# A nanobody against an S4 domain protein

Our target is an RNA-binding S4 domain protein from Acidobacteriota.

Target sequence: MRLDLFLKKVLIIKRRTLSQELIKSGRVFVNGSIAKPGKDIKEGDIIIFPLRKKKLTIKVKQIPKGNVKKGDELNYYEVLKEENIDE

Starting nanobody, numbered sequentially along the chain: DVQLVESGGGLVQAGGSLGLSCAASGTISSINVMGWYRQAPGKQREMVATSASNGIIIYADSAKGRFTISRDNAKNTVYLQMNSLKPEDTAVYYCNYFGVINRYNVAAYWGQGTQVTVSS

Predicted complex (target, then binder):
Amino acid sequence: MRLDLFLKKVLIIKRRTLSQELIKSGRVFVNGSIAKPGKDIKEGDIIIFPLRKKKLTIKVKQIPKGNVKKGDELNYYEVLKEENIDE
Amino acid sequence: DVQLVESGGGLVQAGGSLGLSCAASGTISSINVMGWYRQAPGKQREMVATSASNGIIIYADSAKGRFTISRDNAKNTVYLQMNSLKPEDTAVYYCNYFGVINRYNVAAYWGQGTQVTVSS
Repeated sequence: MRLDLFLKKVLIIKRRTLSQELIKSGRVFVNGSIAKPGKDIKEGDIIIFPLRKKKLTIKVKQIPKGNVKKGDELNYYEVLKEENIDE
Repeated sequence: DVQLVESGGGLVQAGGSLGLSCAASGTISSINVMGWYRQAPGKQREMVATSASNGIIIYADSAKGRFTISRDNAKNTVYLQMNSLKPEDTAVYYCNYFGVINRYNVAAYWGQGTQVTVSS
């Protein structure tokens, strides 16, 4: 699944176009590489990205095969850490 | 650790030009993103331009056509050339560095900021 679609599907980013803008800023990393919107995401991938005032590190648990219900997001990813990016 | 040294800020009249420089030193990751953010009084810090080590360059809409980011990888230095400056560009400009340590860790650093003031 594309990175930009994954972030939208698991309800991290509201719209796919906003997800693409975030990724194109060059500050999203997958397994230690600078990511592109079309990066293929699989189980076990580590994604690091800025969101609001924080830097989030997540691990992909599973790829959604359909719509993700609100409240089910954590079936698909685990939050490994959150850090303030202003310090 | 990474240290960032900014220079080139100052006072300029509207329509003028100004160049900013930011040199990174210390333990520099081969995979990194350097860029410029700005913060005007009472506003949130916003991205102006970023330059990734893989050659990707991004501009904010407010900077497109007027600002040019460039980098010298040998010197670990990023530059922001600002042309056609407007009073709305008045802000503290911060250098930012994101460097990959490993698949789980990316370090982030900020400069102290340099003031840019554009008078009408």

Every structure and binding effect here comes from prediction, not from laboratory measurement.

## I31→L

We begin in CDR1 with I31→L, and predicted affinity falls. The isoleucine rests against target I34, while the leucine variant cannot be placed reliably. Both side chains are equally greasy, so shape may matter.

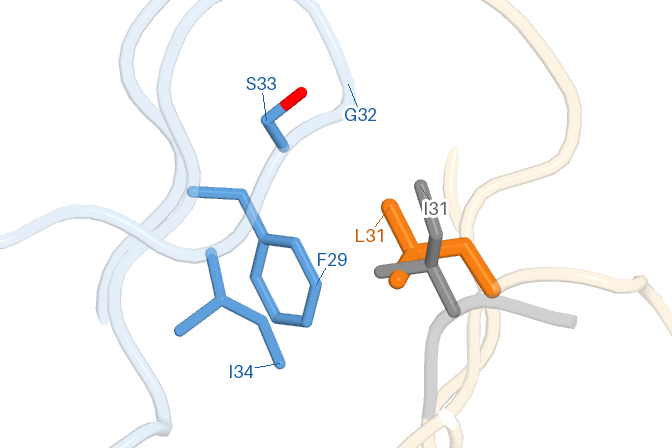
I31→L near target F29, G32 and I34, with the old side chain gray, the new one orange and target residues blue. Only one of the repeated predictions is pictured each time, with dashes for its possible hydrogen bonds; the text follows the consensus of the predictions, so the two can differ.

## S53→D

S53→D, in CDR2, is expected to reduce affinity. The serine only grazes target I34, yet the model loses a clear binding mode. A charge beside that hydrophobic residue may be unwelcome.

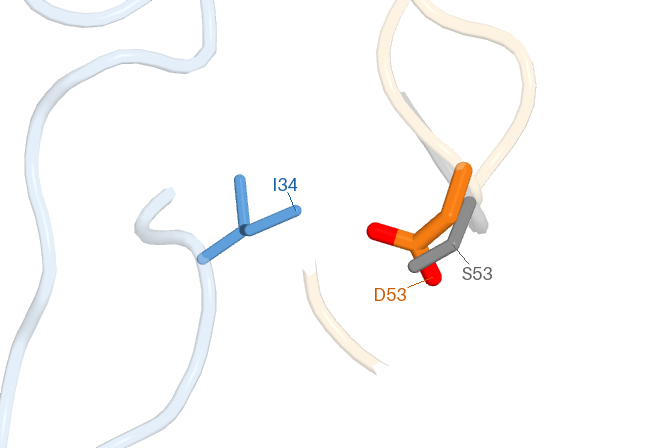
S53→D beside target I34.

## A52→Y/S53→I/V100→T

With A52→Y/S53→I/V100→T, predicted affinity falls sharply. Binder A52 and S53 skim target I34, and V100, in CDR3, sits against target F29 and G32. No dependable complex emerges, and we cannot separate added bulk in CDR2 from added polarity in CDR3.

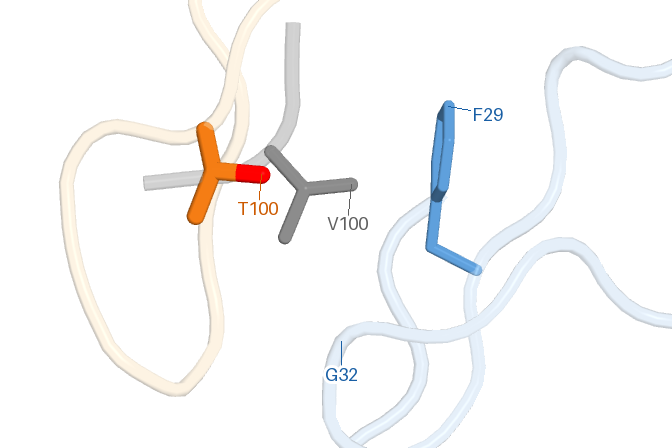
V100→T near target F29 and G32, overlaid on the earlier design's pose.

## T50→I/S53→G/Y104→W

T50→I/S53→G/Y104→W makes binding far less likely, by the model, and leaves the pose uncertain. Isoleucine cannot make the hydrogen bond from binder T50 to the backbone of target S25. Tryptophan also enlarges a CDR3 ring lying on target I46 and L80. Any of the three changes could be responsible.

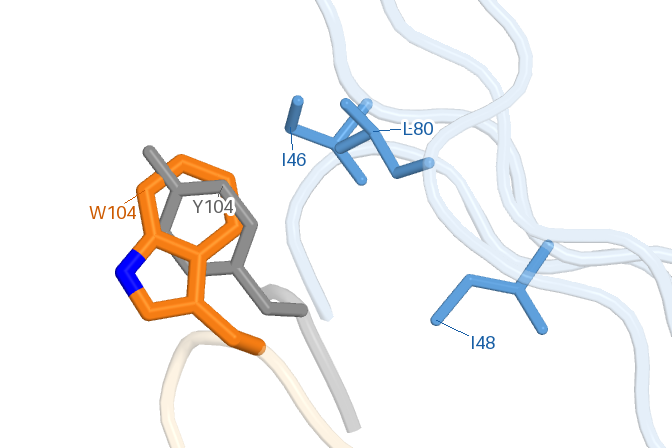
Y104→W near target I46, I48 and L80, overlaid on the earlier design's pose.

## Y104→I

Y104→I alone is expected to reduce affinity greatly, with no convincing pose. Hydrophobicity is evidently not enough against target I46 and L80. Perhaps isoleucine's branching near the backbone fits this loop poorly.

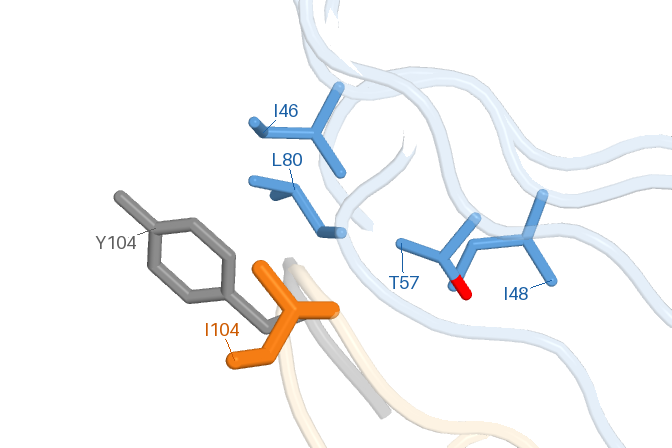
Y104→I near target I46, I48 and L80.

## F98→D/V100→Y/Y104→S

Predicted affinity drops steeply with F98→D/V100→Y/Y104→S. Binder F98 lies on target R27 and F29, so three CDR3 packing residues change at once. The model cannot settle on a complex, and no single change can be blamed.

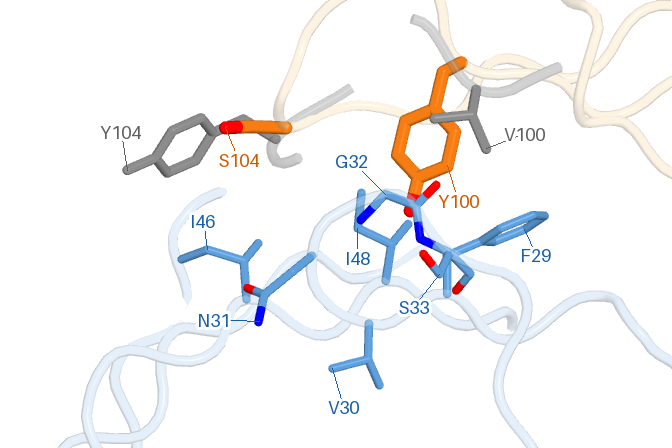
V100→Y/Y104→S near target F29, G32, I46 and I48, overlaid on the earlier design's pose.

## F98→D

Now take F98→D by itself: predicted affinity rises. Aspartate gives up the ring's packing and merely brushes target F29. Binder Y37 also stops packing on target R27, and binder V106 on target I48. These losses do not explain the gain, though an acid might suit the nearby target R27 and K55. This becomes the best design so far.

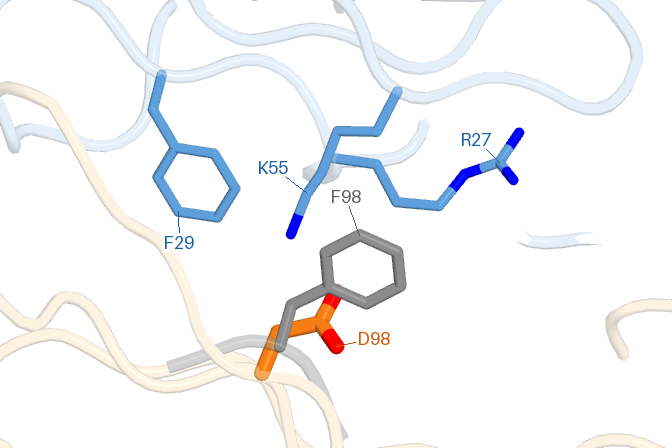
F98→D near target R27, F29 and K55.

## I56→S/V100→L/N105→T

With I56→S/V100→L/N105→T, the nanobody is much less likely to bind, by the model. Before the changes, binder I56 leans on target K36, V100 on target F29 and G32, and N105 hydrogen-bonds to target K81. Afterwards there is no trustworthy pose to tell us which matters.

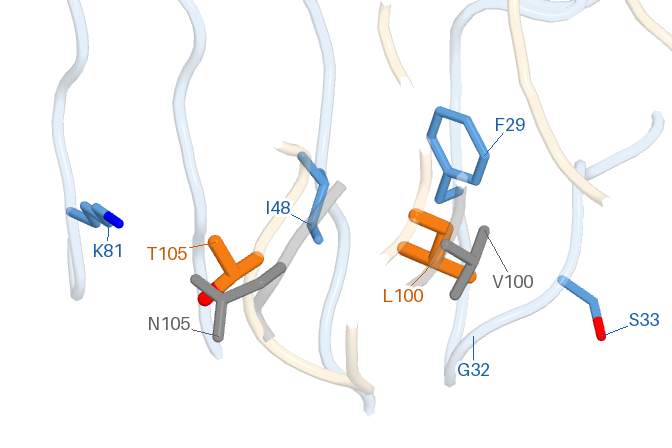
V100→L/N105→T near target F29, G32 and K81.

## I58→N

I58→N, in CDR2, is expected to enhance affinity. Isoleucine contacts target K24 and S25, while asparagine keeps only S25. Elsewhere, binder Q44, I56 and V106 pick up target K53, G26 and I48 respectively, and binder V33 leaves target I34. The benefit may come from this resettling, or from a polar residue suiting a polar helix end. We keep the change.

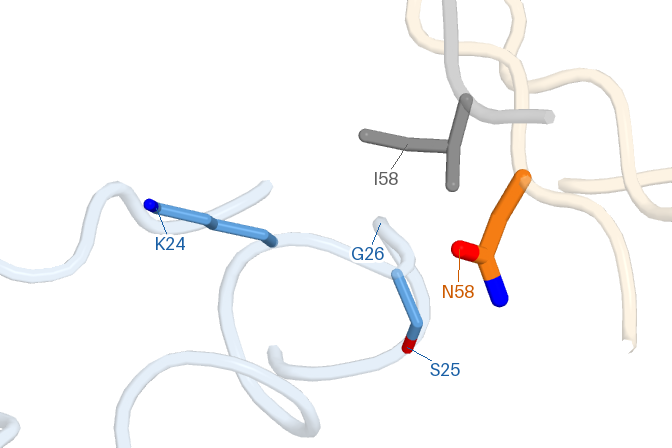
I58→N near target K24, S25 and G26.

## I56→R/D98→F/A108→D

Predicted affinity rises with I56→R/D98→F/A108→D. Where binder I56 touched target G26, arginine hydrogen-bonds to the backbone of target I23 and A35 and lies along K36. Its long, donor-rich side chain suits exposed carbonyls. The restored F98 covers target R27, F29 and P50, and binder D108 turns a glancing contact with target K55 into a salt bridge.

Binder V33 and Y37 regain packing, while binder Q44 and N54 lose some. We carry all three changes forward, without knowing whether phenylalanine's return helps or is simply outweighed.

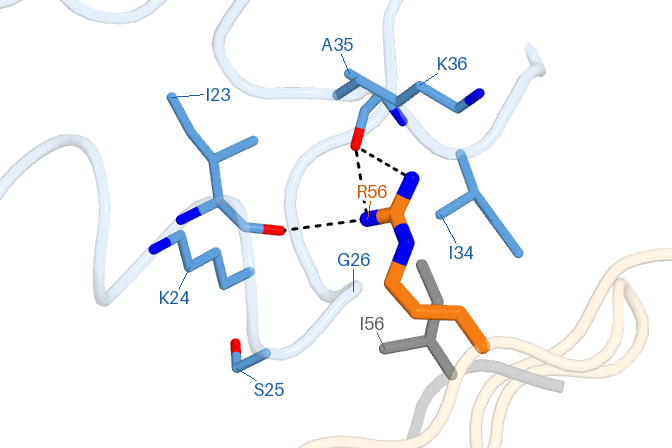
I56→R near target I23, A35 and K36.

## N32→R/R56→H/R103→Q

N32→R/R56→H/R103→Q is expected to reduce affinity severely, and the pose becomes unreliable. Binder N32 hardly reaches target I34, but R56 has its backbone bonds, and binder R103 hydrogen-bonds to target N31 and the G44 backbone. Shorter replacements may fall short of those partners, or the new CDR1 arginine may interfere.

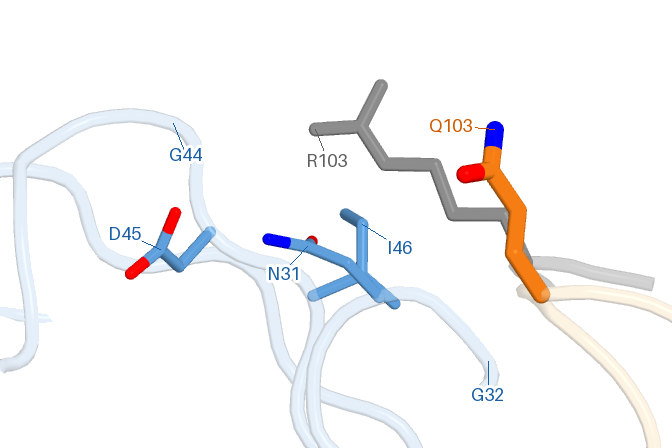
R103→Q near target N31, G44 and I46.

## V33→T/N58→Y/D108→S

V33→T/N58→Y/D108→S makes binding more likely, by the model. Threonine gives up valine's packing on target F29 and I34, but stays against G26 and hydrogen-bonds to its backbone. Tyrosine spreads across target E21, K24 and S25, and binder R56 gains contact with K24.

Serine forfeits the salt bridge to target K55, so that bond appears dispensable. The three changes share the credit and give us the best design so far.

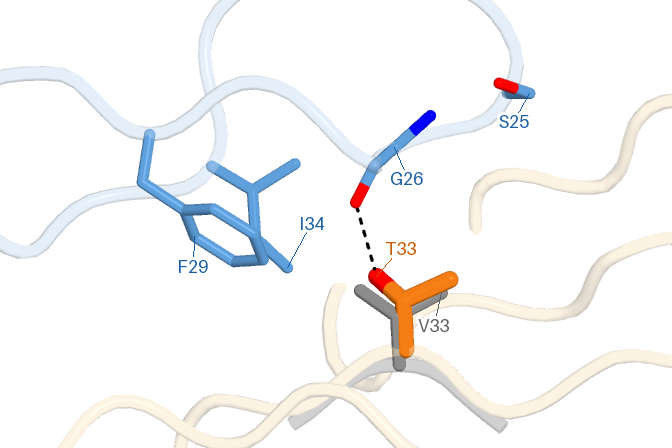
V33→T near target G26, F29 and I34.

## N54→D

N54→D leaves predicted affinity about the same. Both side chains barely reach target I34, suggesting that this CDR2 position is peripheral. We stay with asparagine.

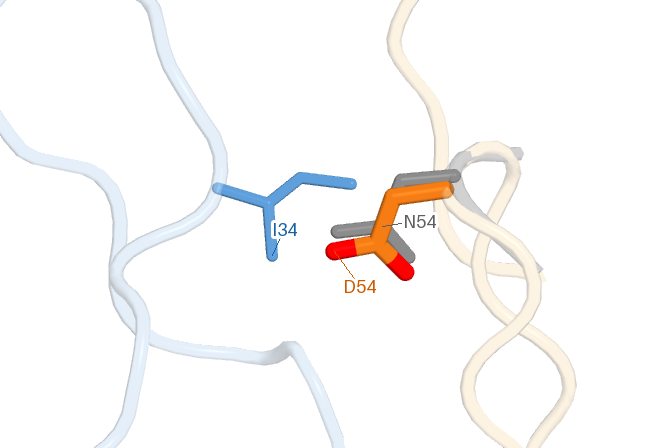
N54→D beside target I34.

## N54→V

With N54→V, predicted affinity holds steady. Valine does make real contact with target I34, but an added contact need not be an added benefit. We do not keep it.

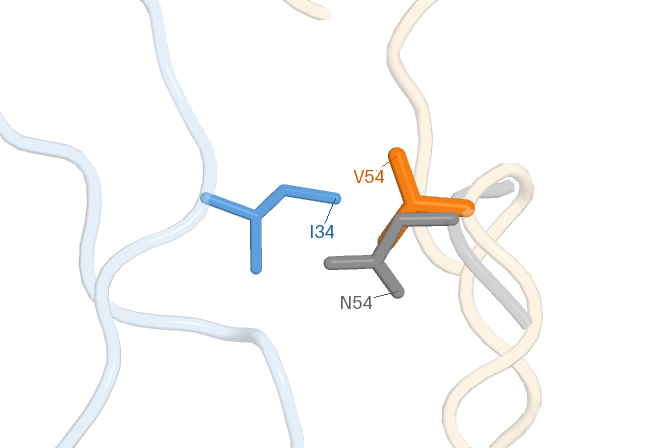
N54→V beside target I34.

## Y104→E

Y104→E is expected to have little effect on affinity. Glutamate retains target I46 and loses L80, so the ring is not essential in this design. A flexible, unbranched stem may fit where isoleucine did not, although that step used a different background. Tyrosine stays.

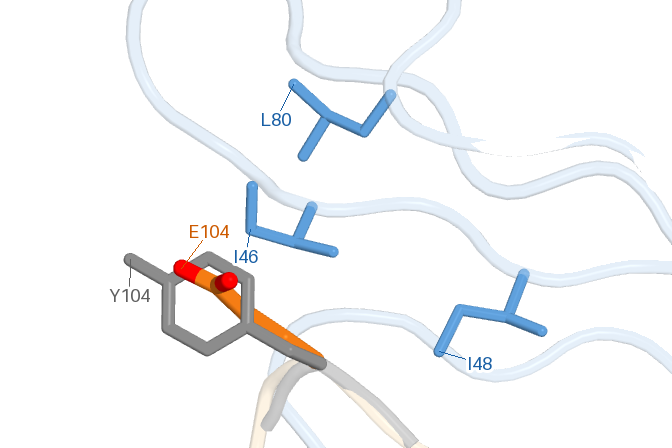
Y104→E near target I46, I48 and L80.

## I31→R/R56→G/Y58→F

After I31→R/R56→G/Y58→F, binding is about as likely as before, by the model. Binder R31 trades packing on target I34 for a hydrogen bond to the target G32 backbone. Glycine loses the contacts of binder R56, phenylalanine preserves those of Y58, and binder M47 now meets target S25. Gains may offset losses, or R56 may matter less than its bonds suggest. None is carried forward.

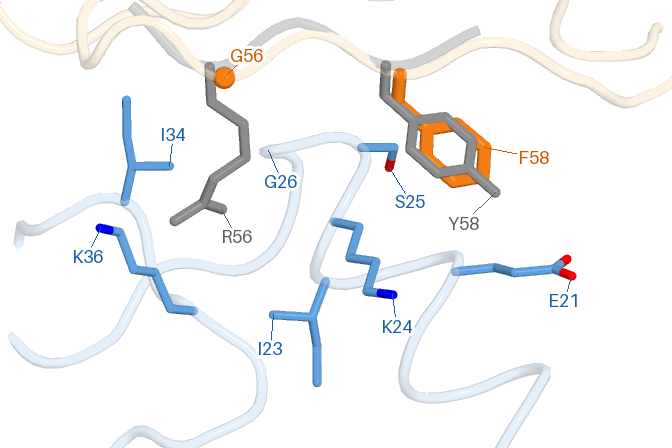
R56→G/Y58→F near target E21, I23, K24, S25 and K36.

## R103→K

Predicted affinity barely moves with R103→K. Lysine still lies against target N31 and I46 but lacks arginine's hydrogen bonds. Length or charge may therefore count for more than those bonds. We keep arginine.

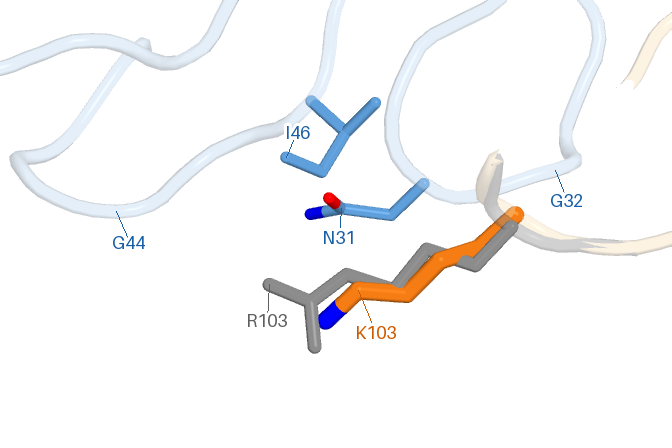
R103→K near target N31, G44 and I46.

## What this target wants

The best design overall comes from the V33→T/N58→Y/D108→S step and differs from the start by V33→T/I56→R/I58→Y/A108→S. Its predicted binding is far better, and its interface is modelled with confidence.

Final sequence: DVQLVESGGGLVQAGGSLGLSCAASGTISSINTMGWYRQAPGKQREMVATSASNGRIYYADSAKGRFTISRDNAKNTVYLQMNSLKPEDTAVYYCNYFGVINRYNVASYWGQGTQVTVSS

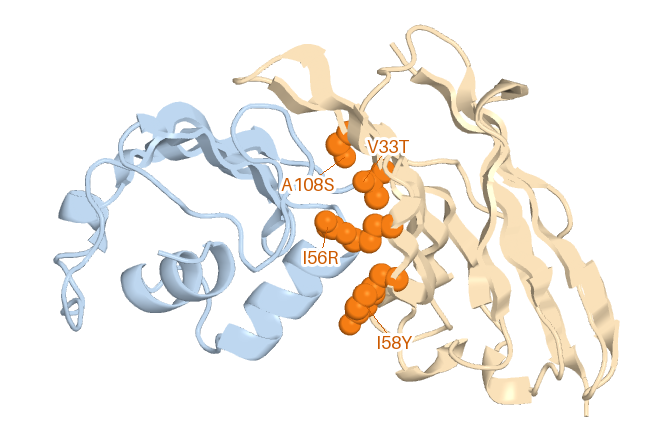
The final complex, with the target pale blue, the binder pale orange and side chains that differ from the start as orange spheres.

The predictions favor nonpolar CDR3 packing around target F29 and I48, supplied by binder F98, V100 and V106, although aspartate also does well at 98. Along target E21 to G26, they favor a design with small hydroxyl residues at binder 33 and 50, bonding to backbone, and an aromatic ring at 58. Binder R56 reaches backbone too, but can be replaced alongside other changes.

Near target I46, they accept a long basic residue at binder 103 and tyrosine or glutamate at 104. Binder Y37, N105 and W110 hydrogen-bond to target R27, K81 and the I85 backbone, though none is tested alone. Binder 54 is permissive, and 108 needs no acid.

The predictions argue against leucine at binder 31, aspartate at 53 and isoleucine at 104. They also suggest caution with binder T50, V100 and N105, since every combination that changes one of them fares far worse.